# A nanobody against the sheet face of a bacterial BMC protein

The surface this nanobody covered was mostly a face of β-sheet, where aliphatic side chains lay among a few acidic ones, with a helix at one edge. It belonged to a bacterial BMC domain-containing protein. All structures and outcomes here were computed, and none was measured.

Target sequence: MSSEAIGLIETKGLVAQIEASDAMLKAANVTLVDQIQIGGAFITTVIQGDIGSVRAAVDAGAAAASQIGELVGAHVIARPSEGLMANFI

Starting nanobody: QVQLVESGGGLVQAGGSLRLSCAASGYTSIILAMGWYRQAPGKERELVAGINLILGSTYYADSVKGRFTISRDNAKNTVYLQMNSLKPEDTAVYYCAAALIGQGGKEYWGQGTQVTVSS

Computed backbone of the complex, before any changes:
């Protein structure tokens, strides 16, 4: 758990996020960690898994969201900070 | 425990400016997003501005676009709300909120700071 990478995809709307999340989960063996939205702001889905799976998933999800025209951004954190690890204590 | 401390509220005349600050501490995981909400008497709390601290994207309510700017301190988890061209309808209690990765979408809230805009 503590050595796993995380991936993030942010979209403008829920439809693009559903499409992106579906694409991510189908593309690689990754686990959905959170889906975060502050108020009516953009929606971010967070996934976790080994680095290769996370990169593949994020690539697929970003492509899906981008095809709809609602991708805001995507990012992979290969070695999450001490703060994320402390989350499981 | 995650703590959010707001500052910068006060009384200002219409057309004036204020800068709100929100400092986060006590967090045990990555803060993904922070935002400013406001609540005027008799109204529902509404999101005013938000920022994704990892991706850098920002969001503004239509009522404040072009007048308010959300920003962050690059060195720490502090966000600012620069409020320009203030109007009496901006009068509200302003709350800082944060969402952390791995907390099930839970939002953490500050205690609020009063902004009052007089004509």
């Amino acid at each position: 758990m503590s050595s796993e990478a995380i991936g993030l995809i942010e979209t403008k709307g829920l439809v693009a996020q559903i499409e992106a999340s579906d694409a991510m989960l189908k593309a690689a063996n990754v686990t959905l960690v959170d889906q975060i939205q502050i108020g009516g702001a953009f929606i971010t889905t967070v996934i976790q898994g080994d680095i290769g799976s996370v990169r593949a998933a994020v690539d697929a999800g970003a492509a899906a969201a981008s095809q709809i025209g609602e991708l805001v951004g995507a990012h992979v954190i290969a070695r999450p900070s001490e703060g994320l690890m402390a989350n499981f204590i | 425990q995650v703590q959010l401390v707001e500052s910068g509220g006060g009384l200002v005349q219409a057309g004036g400016s204020l800068r709100l600050s929100c400092a986060a501490s006590g967090y045990t995981s990555i803060i993904l997003a922070m935002g400013w909400y406001r609540q005027a008497p008799g109204k529902e709390r509404e999101l005013v501005a938000g920022i994704n601290l990892i991706l850098g994207s920002t969001y503004y309510a239509d009522s404040v676009k072009g007048r308010f700017t959300i920003s962050r301190d690059n060195a720490k988890n502090t966000v600012y709300l620069q409020m320009n061209s203030l109007k009496p309808e901006d009068t509200a209690v302003y709350y800082c909120a944060a969402a952390l990765i791995g907390q099930g979408g839970k939002e953490y809230w500050g205690q609020g700071t009063q902004v009052t805009v007089s004509s």

Numbering runs sequentially along each chain and follows no antibody scheme. Every change was made in the binder.

## CDR3 and CDR2 across the sheet

The first variant was I101F, at a CDR3 isoleucine that rested on target V46. The modelled interface improved, making this the working design. The ring reached target I6 and V33 as well as V46, probably covering more of that hydrophobic patch.

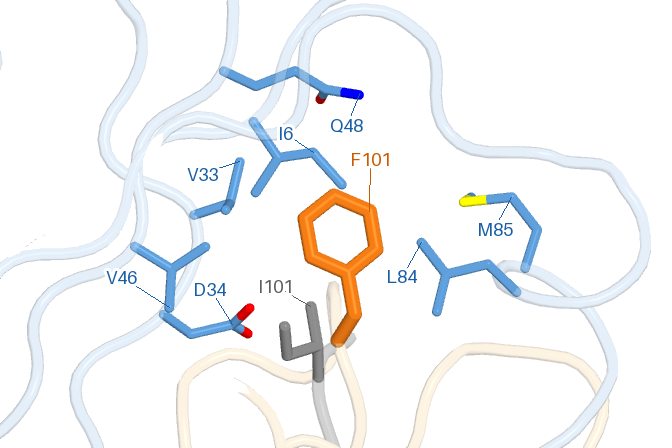
I101F near target I6, V33 and V46, with the old side chain gray, the new one orange and the target blue. In every panel, a dashed line is a polar contact in that particular model; the text goes by what most predictions agree on, which may be fewer bonds.

L55V shortened a CDR2 leucine that lay against target E10, G73, A74 and H75. It was predicted to be damaging. Valine kept only G73, apparently lacking the reach to span this surface.

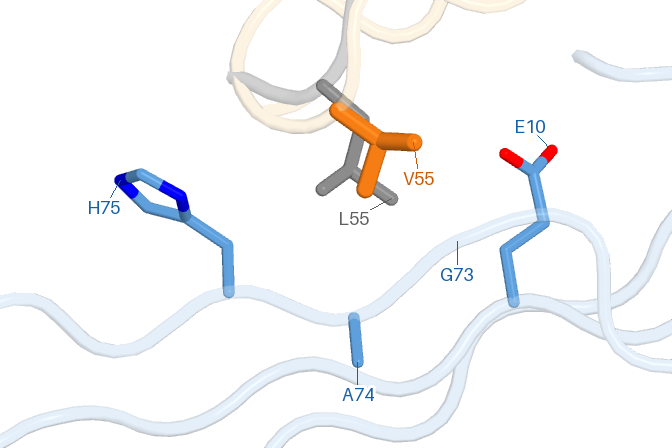
L55V beside target E10, G73, A74 and H75.

E107I replaced a CDR3 glutamate that leaned on target I38. The change was predicted to be tolerated, without benefit, and was not kept. Isoleucine only grazed I38, so its extra hydrophobicity likely went unused.

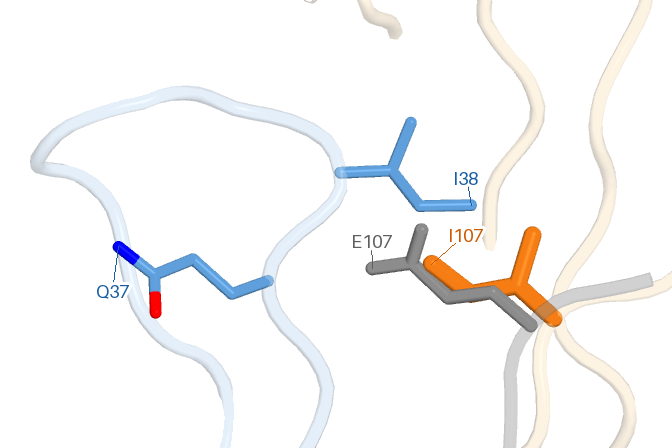
E107I beside target Q37 and I38.

Y59G removed a CDR2 tyrosine that sat on target G39 and G40. The modelled interface improved, and the change joined the working design. Glycine itself made little contact, but binder G50 gained a backbone-to-backbone hydrogen bond with target I38, and binder N52 a hydrogen bond to target E10. Losing the ring may have let the backbones approach each other.

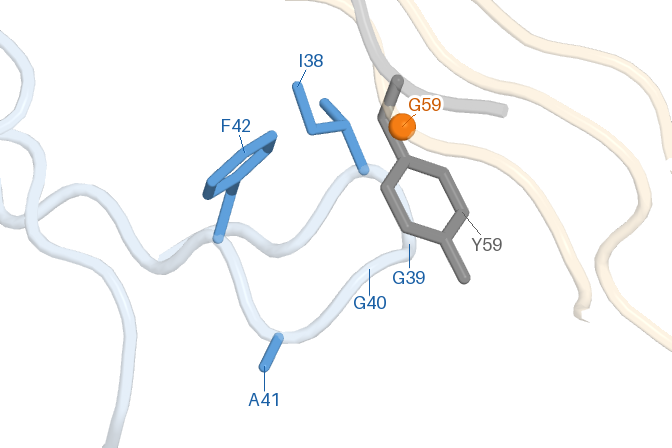
Y59G with target I38, G39, G40 and F42.

## CDR1 and the strand around target D34

Binder L32, in CDR1, now rested against target D34, and the next variant was L32M. The modelled interface deteriorated sharply. Methionine reached target L8, I36 and V46, but the binder shifted and its G50 lost the backbone bond. The new hydrophobic contacts seemingly came at the expense of the overall fit.

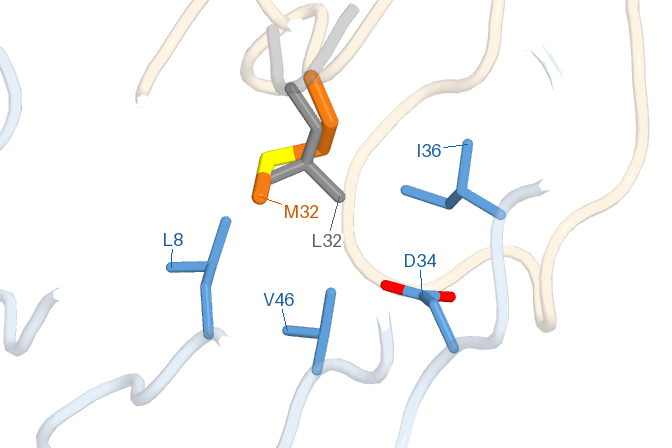
L32M among target L8, D34, I36 and V46.

G50A added a methyl group to the glycine whose backbone bonded to target I38. This was predicted to be damaging. Alanine pressed against I38 in place of the bond, and binder framework residue L47 lost its contact with I38. Even a methyl probably held the backbones apart.

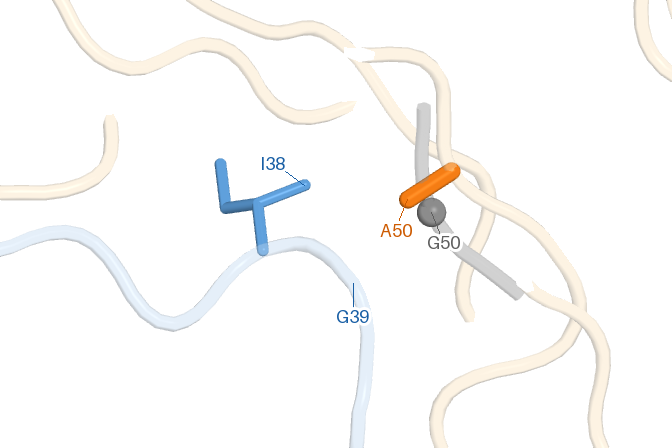
G50A next to target I38 and G39.

T28D, L32F, L100W and G104R came together. Binder T28 had brushed target M85, L32 and L100 had touched target D34 (the latter lightly), and G104 had hydrogen-bonded to target V33 and D34. The set was predicted to be severely damaging. F32 added target I36 and V46, while D28 and W100 found no stable partner and R104 merely lay against V33. Binder residues 102 to 104 all lost their bonds to D34, a plausible cause, though no single change could be blamed.

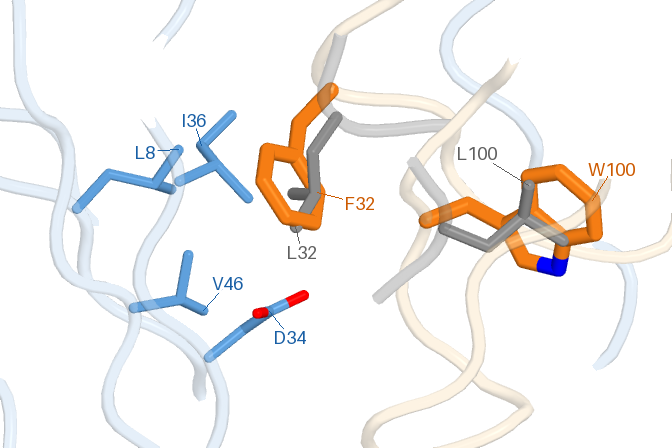
L32F and L100W with target L8, D34, I36 and V46.

L32W put tryptophan in place of the leucine against target D34. The modelled interface deteriorated greatly, and no reliable binding arrangement emerged. The indole was presumably too large for this position.

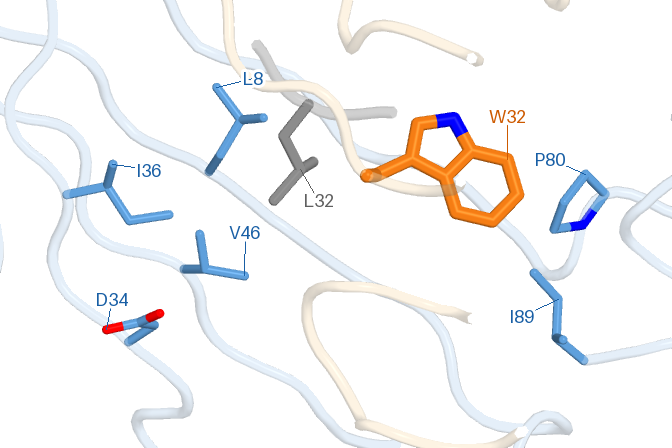
L32W with target L8, D34, I36 and V46.

## The helix edge and the loops beside it

S29G stripped the side chain from a CDR1 serine that skimmed target L84 and M85. It was predicted to be tolerated. Glycine still brushed L84, and binder I30 lost contact with target M85 at no evident cost.

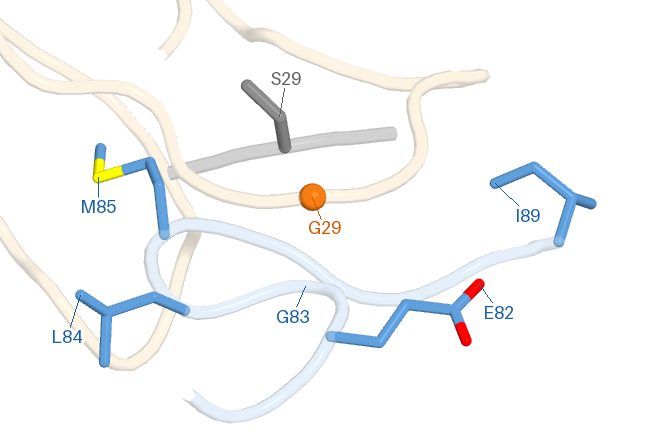
S29G near target G83, L84 and M85.

S29H enlarged that same lightly engaged serine. The modelled interface was essentially unchanged. Histidine only grazed target M85 and A86, suggesting a peripheral position, and the working design kept serine.

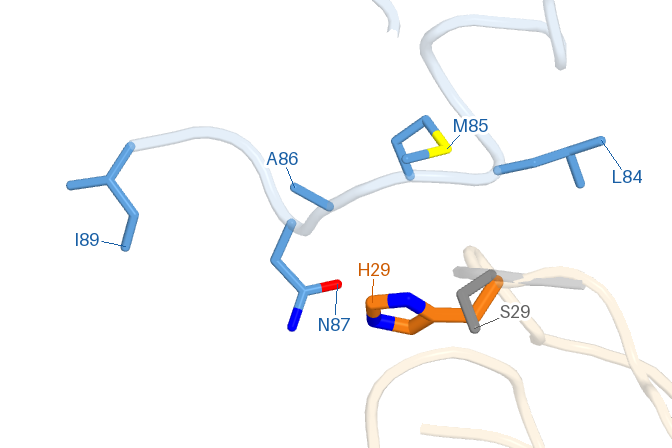
S29H near target L84, M85, A86 and N87.

The next variant combined S29L, G59Y, F101I and Q103G. Binder S29 had skimmed the helix and G59 the region around target G39; F101 had covered target I6, V33, V46 and Q48, and the Q103 backbone had bonded to target D34. The modelled interface deteriorated badly. L29 met target N87, Y59 bonded to target E10, I101 touched target V46 and F88, and G103 kept its bond. However, the binder moved and lost the backbone pairings with target I38 and V33, which may have outweighed those gains.

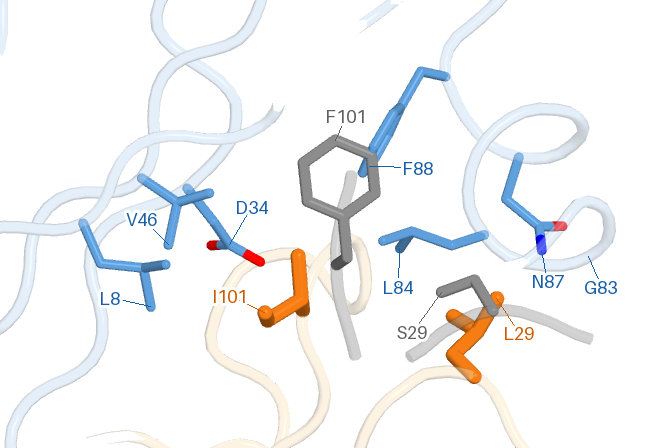
F101I and S29L with target D34, V46, L84, N87 and F88.

G104S altered the CDR3 glycine whose backbone bonded to target V33 and D34. The change was predicted to be damaging. Serine kept the D34 bond but used its side chain to reach the V33 backbone, and binder Q103 lost its own bond to D34. The loop probably needed glycine's flexibility to align these bonds.

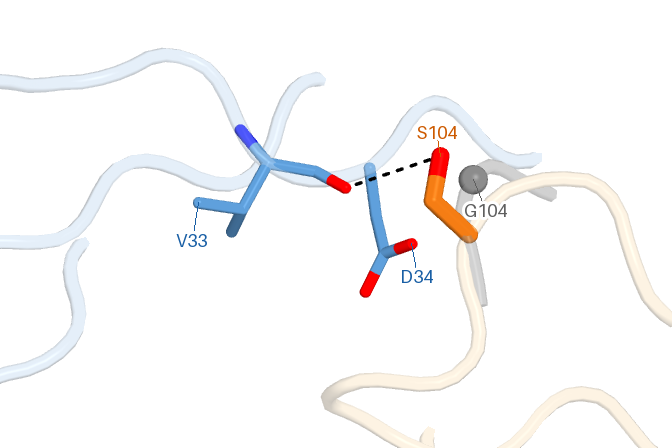
G104S beside target V33 and D34.

I54E replaced a CDR2 isoleucine lying on target L8, and came with G59Y, F101I and Q103G, whose original residues touched the target as just described. Together they were predicted to be highly damaging. E54 stayed on L8, a poor partner for a carboxylate. Y59 sat on target G39, I101 met target V46 and F88, and G103 still bonded to target D34. The G50 backbone bond vanished again, although the individual effects could not be separated.

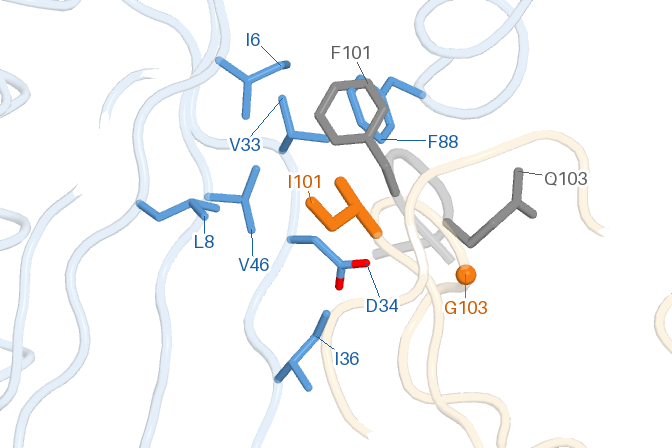
F101I and Q103G with target I6, V33, D34, V46 and F88.

## The middle of the sheet and its flanking patches

A33P changed a CDR1 alanine in light contact with target I36 and I38. The modelled interface deteriorated severely, leaving no dependable placement of the binder. Such slight contacts hardly explained this; proline, rigid and lacking an amide hydrogen, may have distorted the binder's own strand.

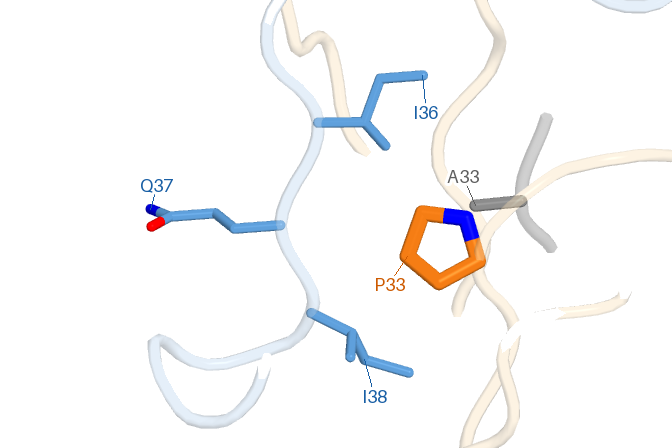
A33P near target I36, Q37 and I38.

S29L, L32E, G50S and F101L were then combined, at binder positions that had respectively skimmed the helix, touched target D34, bonded to target I38 and covered the patch around target V46. The variant was predicted to be very damaging. The binder shifted, E32 sat close to the like charge of D34, and S50 touched I38 without the backbone bond. L29 and L101 made only glancing contacts. Charge repulsion, lost pairing and thinner packing could all have contributed.

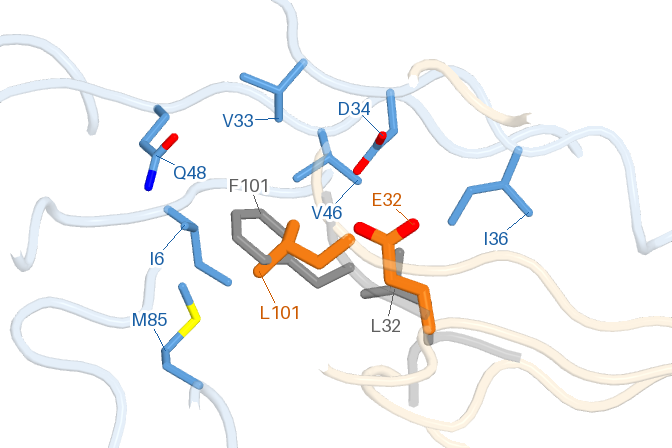
F101L and L32E with target I6, V33, D34, I36 and V46.

F101I alone removed the ring that covered target I6, V33, V46 and Q48. The modelled interface deteriorated steeply. Isoleucine only brushed target D34 and V46, the binder shifted, and its G50 bond was lost. In this background, the ring appeared to steady the whole arrangement.

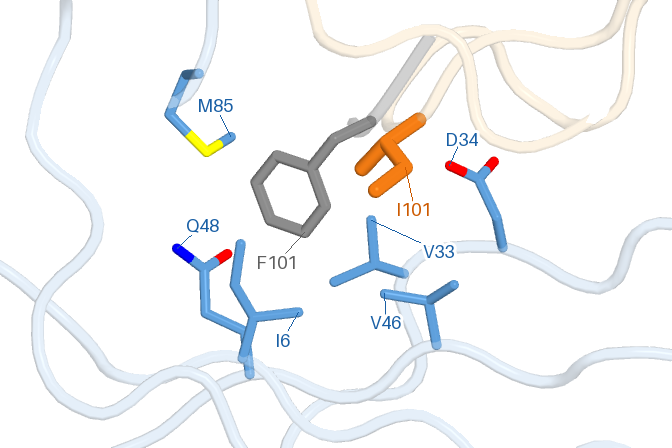
F101I with target I6, V33, D34, V46 and Q48.

Another variant joined L55F, A99S, F101I and Q103H. Binder L55 had touched target E10 and G73, A99 had grazed target I36, F101 had covered its hydrophobic patch, and Q103 had bonded to target D34. The combination was predicted to be advantageous and became the working design. F55 spread across target L8, E10, G73, A74 and H75, while S99 and H103 kept their predecessors' contacts. I101 held only target I6, yet the G50 bond survived. The broader coverage at 55 may have offset the missing ring at 101, but no variant isolated that effect.

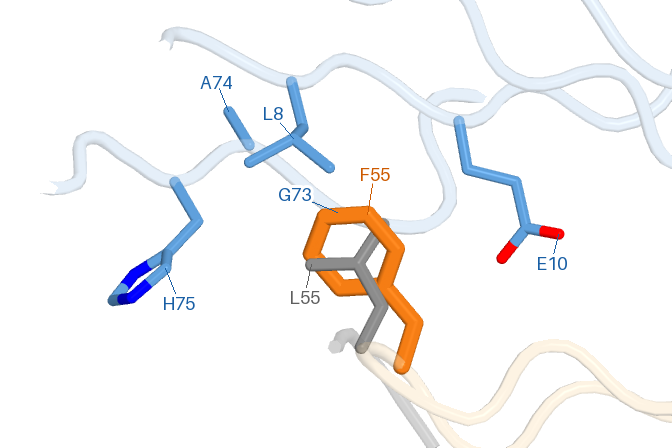
L55F against target L8, E10, G73, A74 and H75.

## What this surface wants from a binder

That last variant was the best overall, with a confidently modelled interface predicted to be far better than the starting one. It carried L55F, Y59G, A99S and Q103H, with position 101 back at isoleucine.

Final nanobody: QVQLVESGGGLVQAGGSLRLSCAASGYTSIILAMGWYRQAPGKERELVAGINLIFGSTGYADSVKGRFTISRDNAKNTVYLQMNSLKPEDTAVYYCAASLIGHGGKEYWGQGTQVTVSS

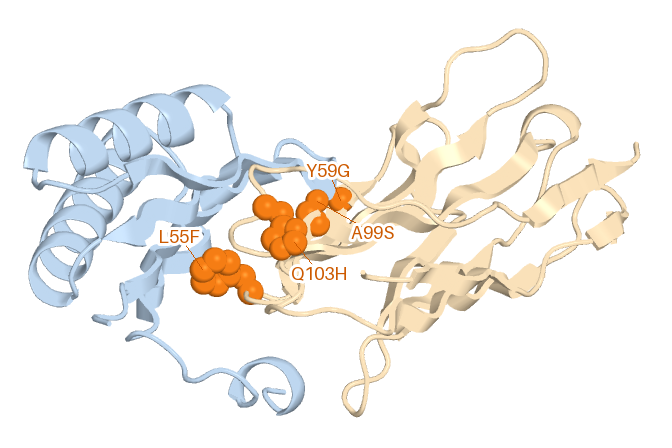
The final complex, with the target pale blue, the binder pale orange and side chains differing from the start as orange spheres.

The predictions favored close backbone contact. Binder G50 paired with target I38, helped apparently by glycine at 59, and binder G104 paired with target V33. The backbone of binder residues 102 to 105 gathered around target D34, while the small polar side chains of binder N52 and S57 served target E10.

Around these bonds, the models favored hydrophobic cover: leucine at binder position 32, near target I36, and a large side chain at 55, over target G73 to H75. Phenylalanine suited 101, with isoleucine succeeding it only alongside L55F, A99S and Q103H. Positions 29 and 107 were indifferent to the single changes tried.

The predictions argued against side chains at binder positions 50 and 104, valine at 55, proline at 33, and methionine or tryptophan at 32. An acidic residue facing target D34 also looked unfavorable, though it was tested only in combination.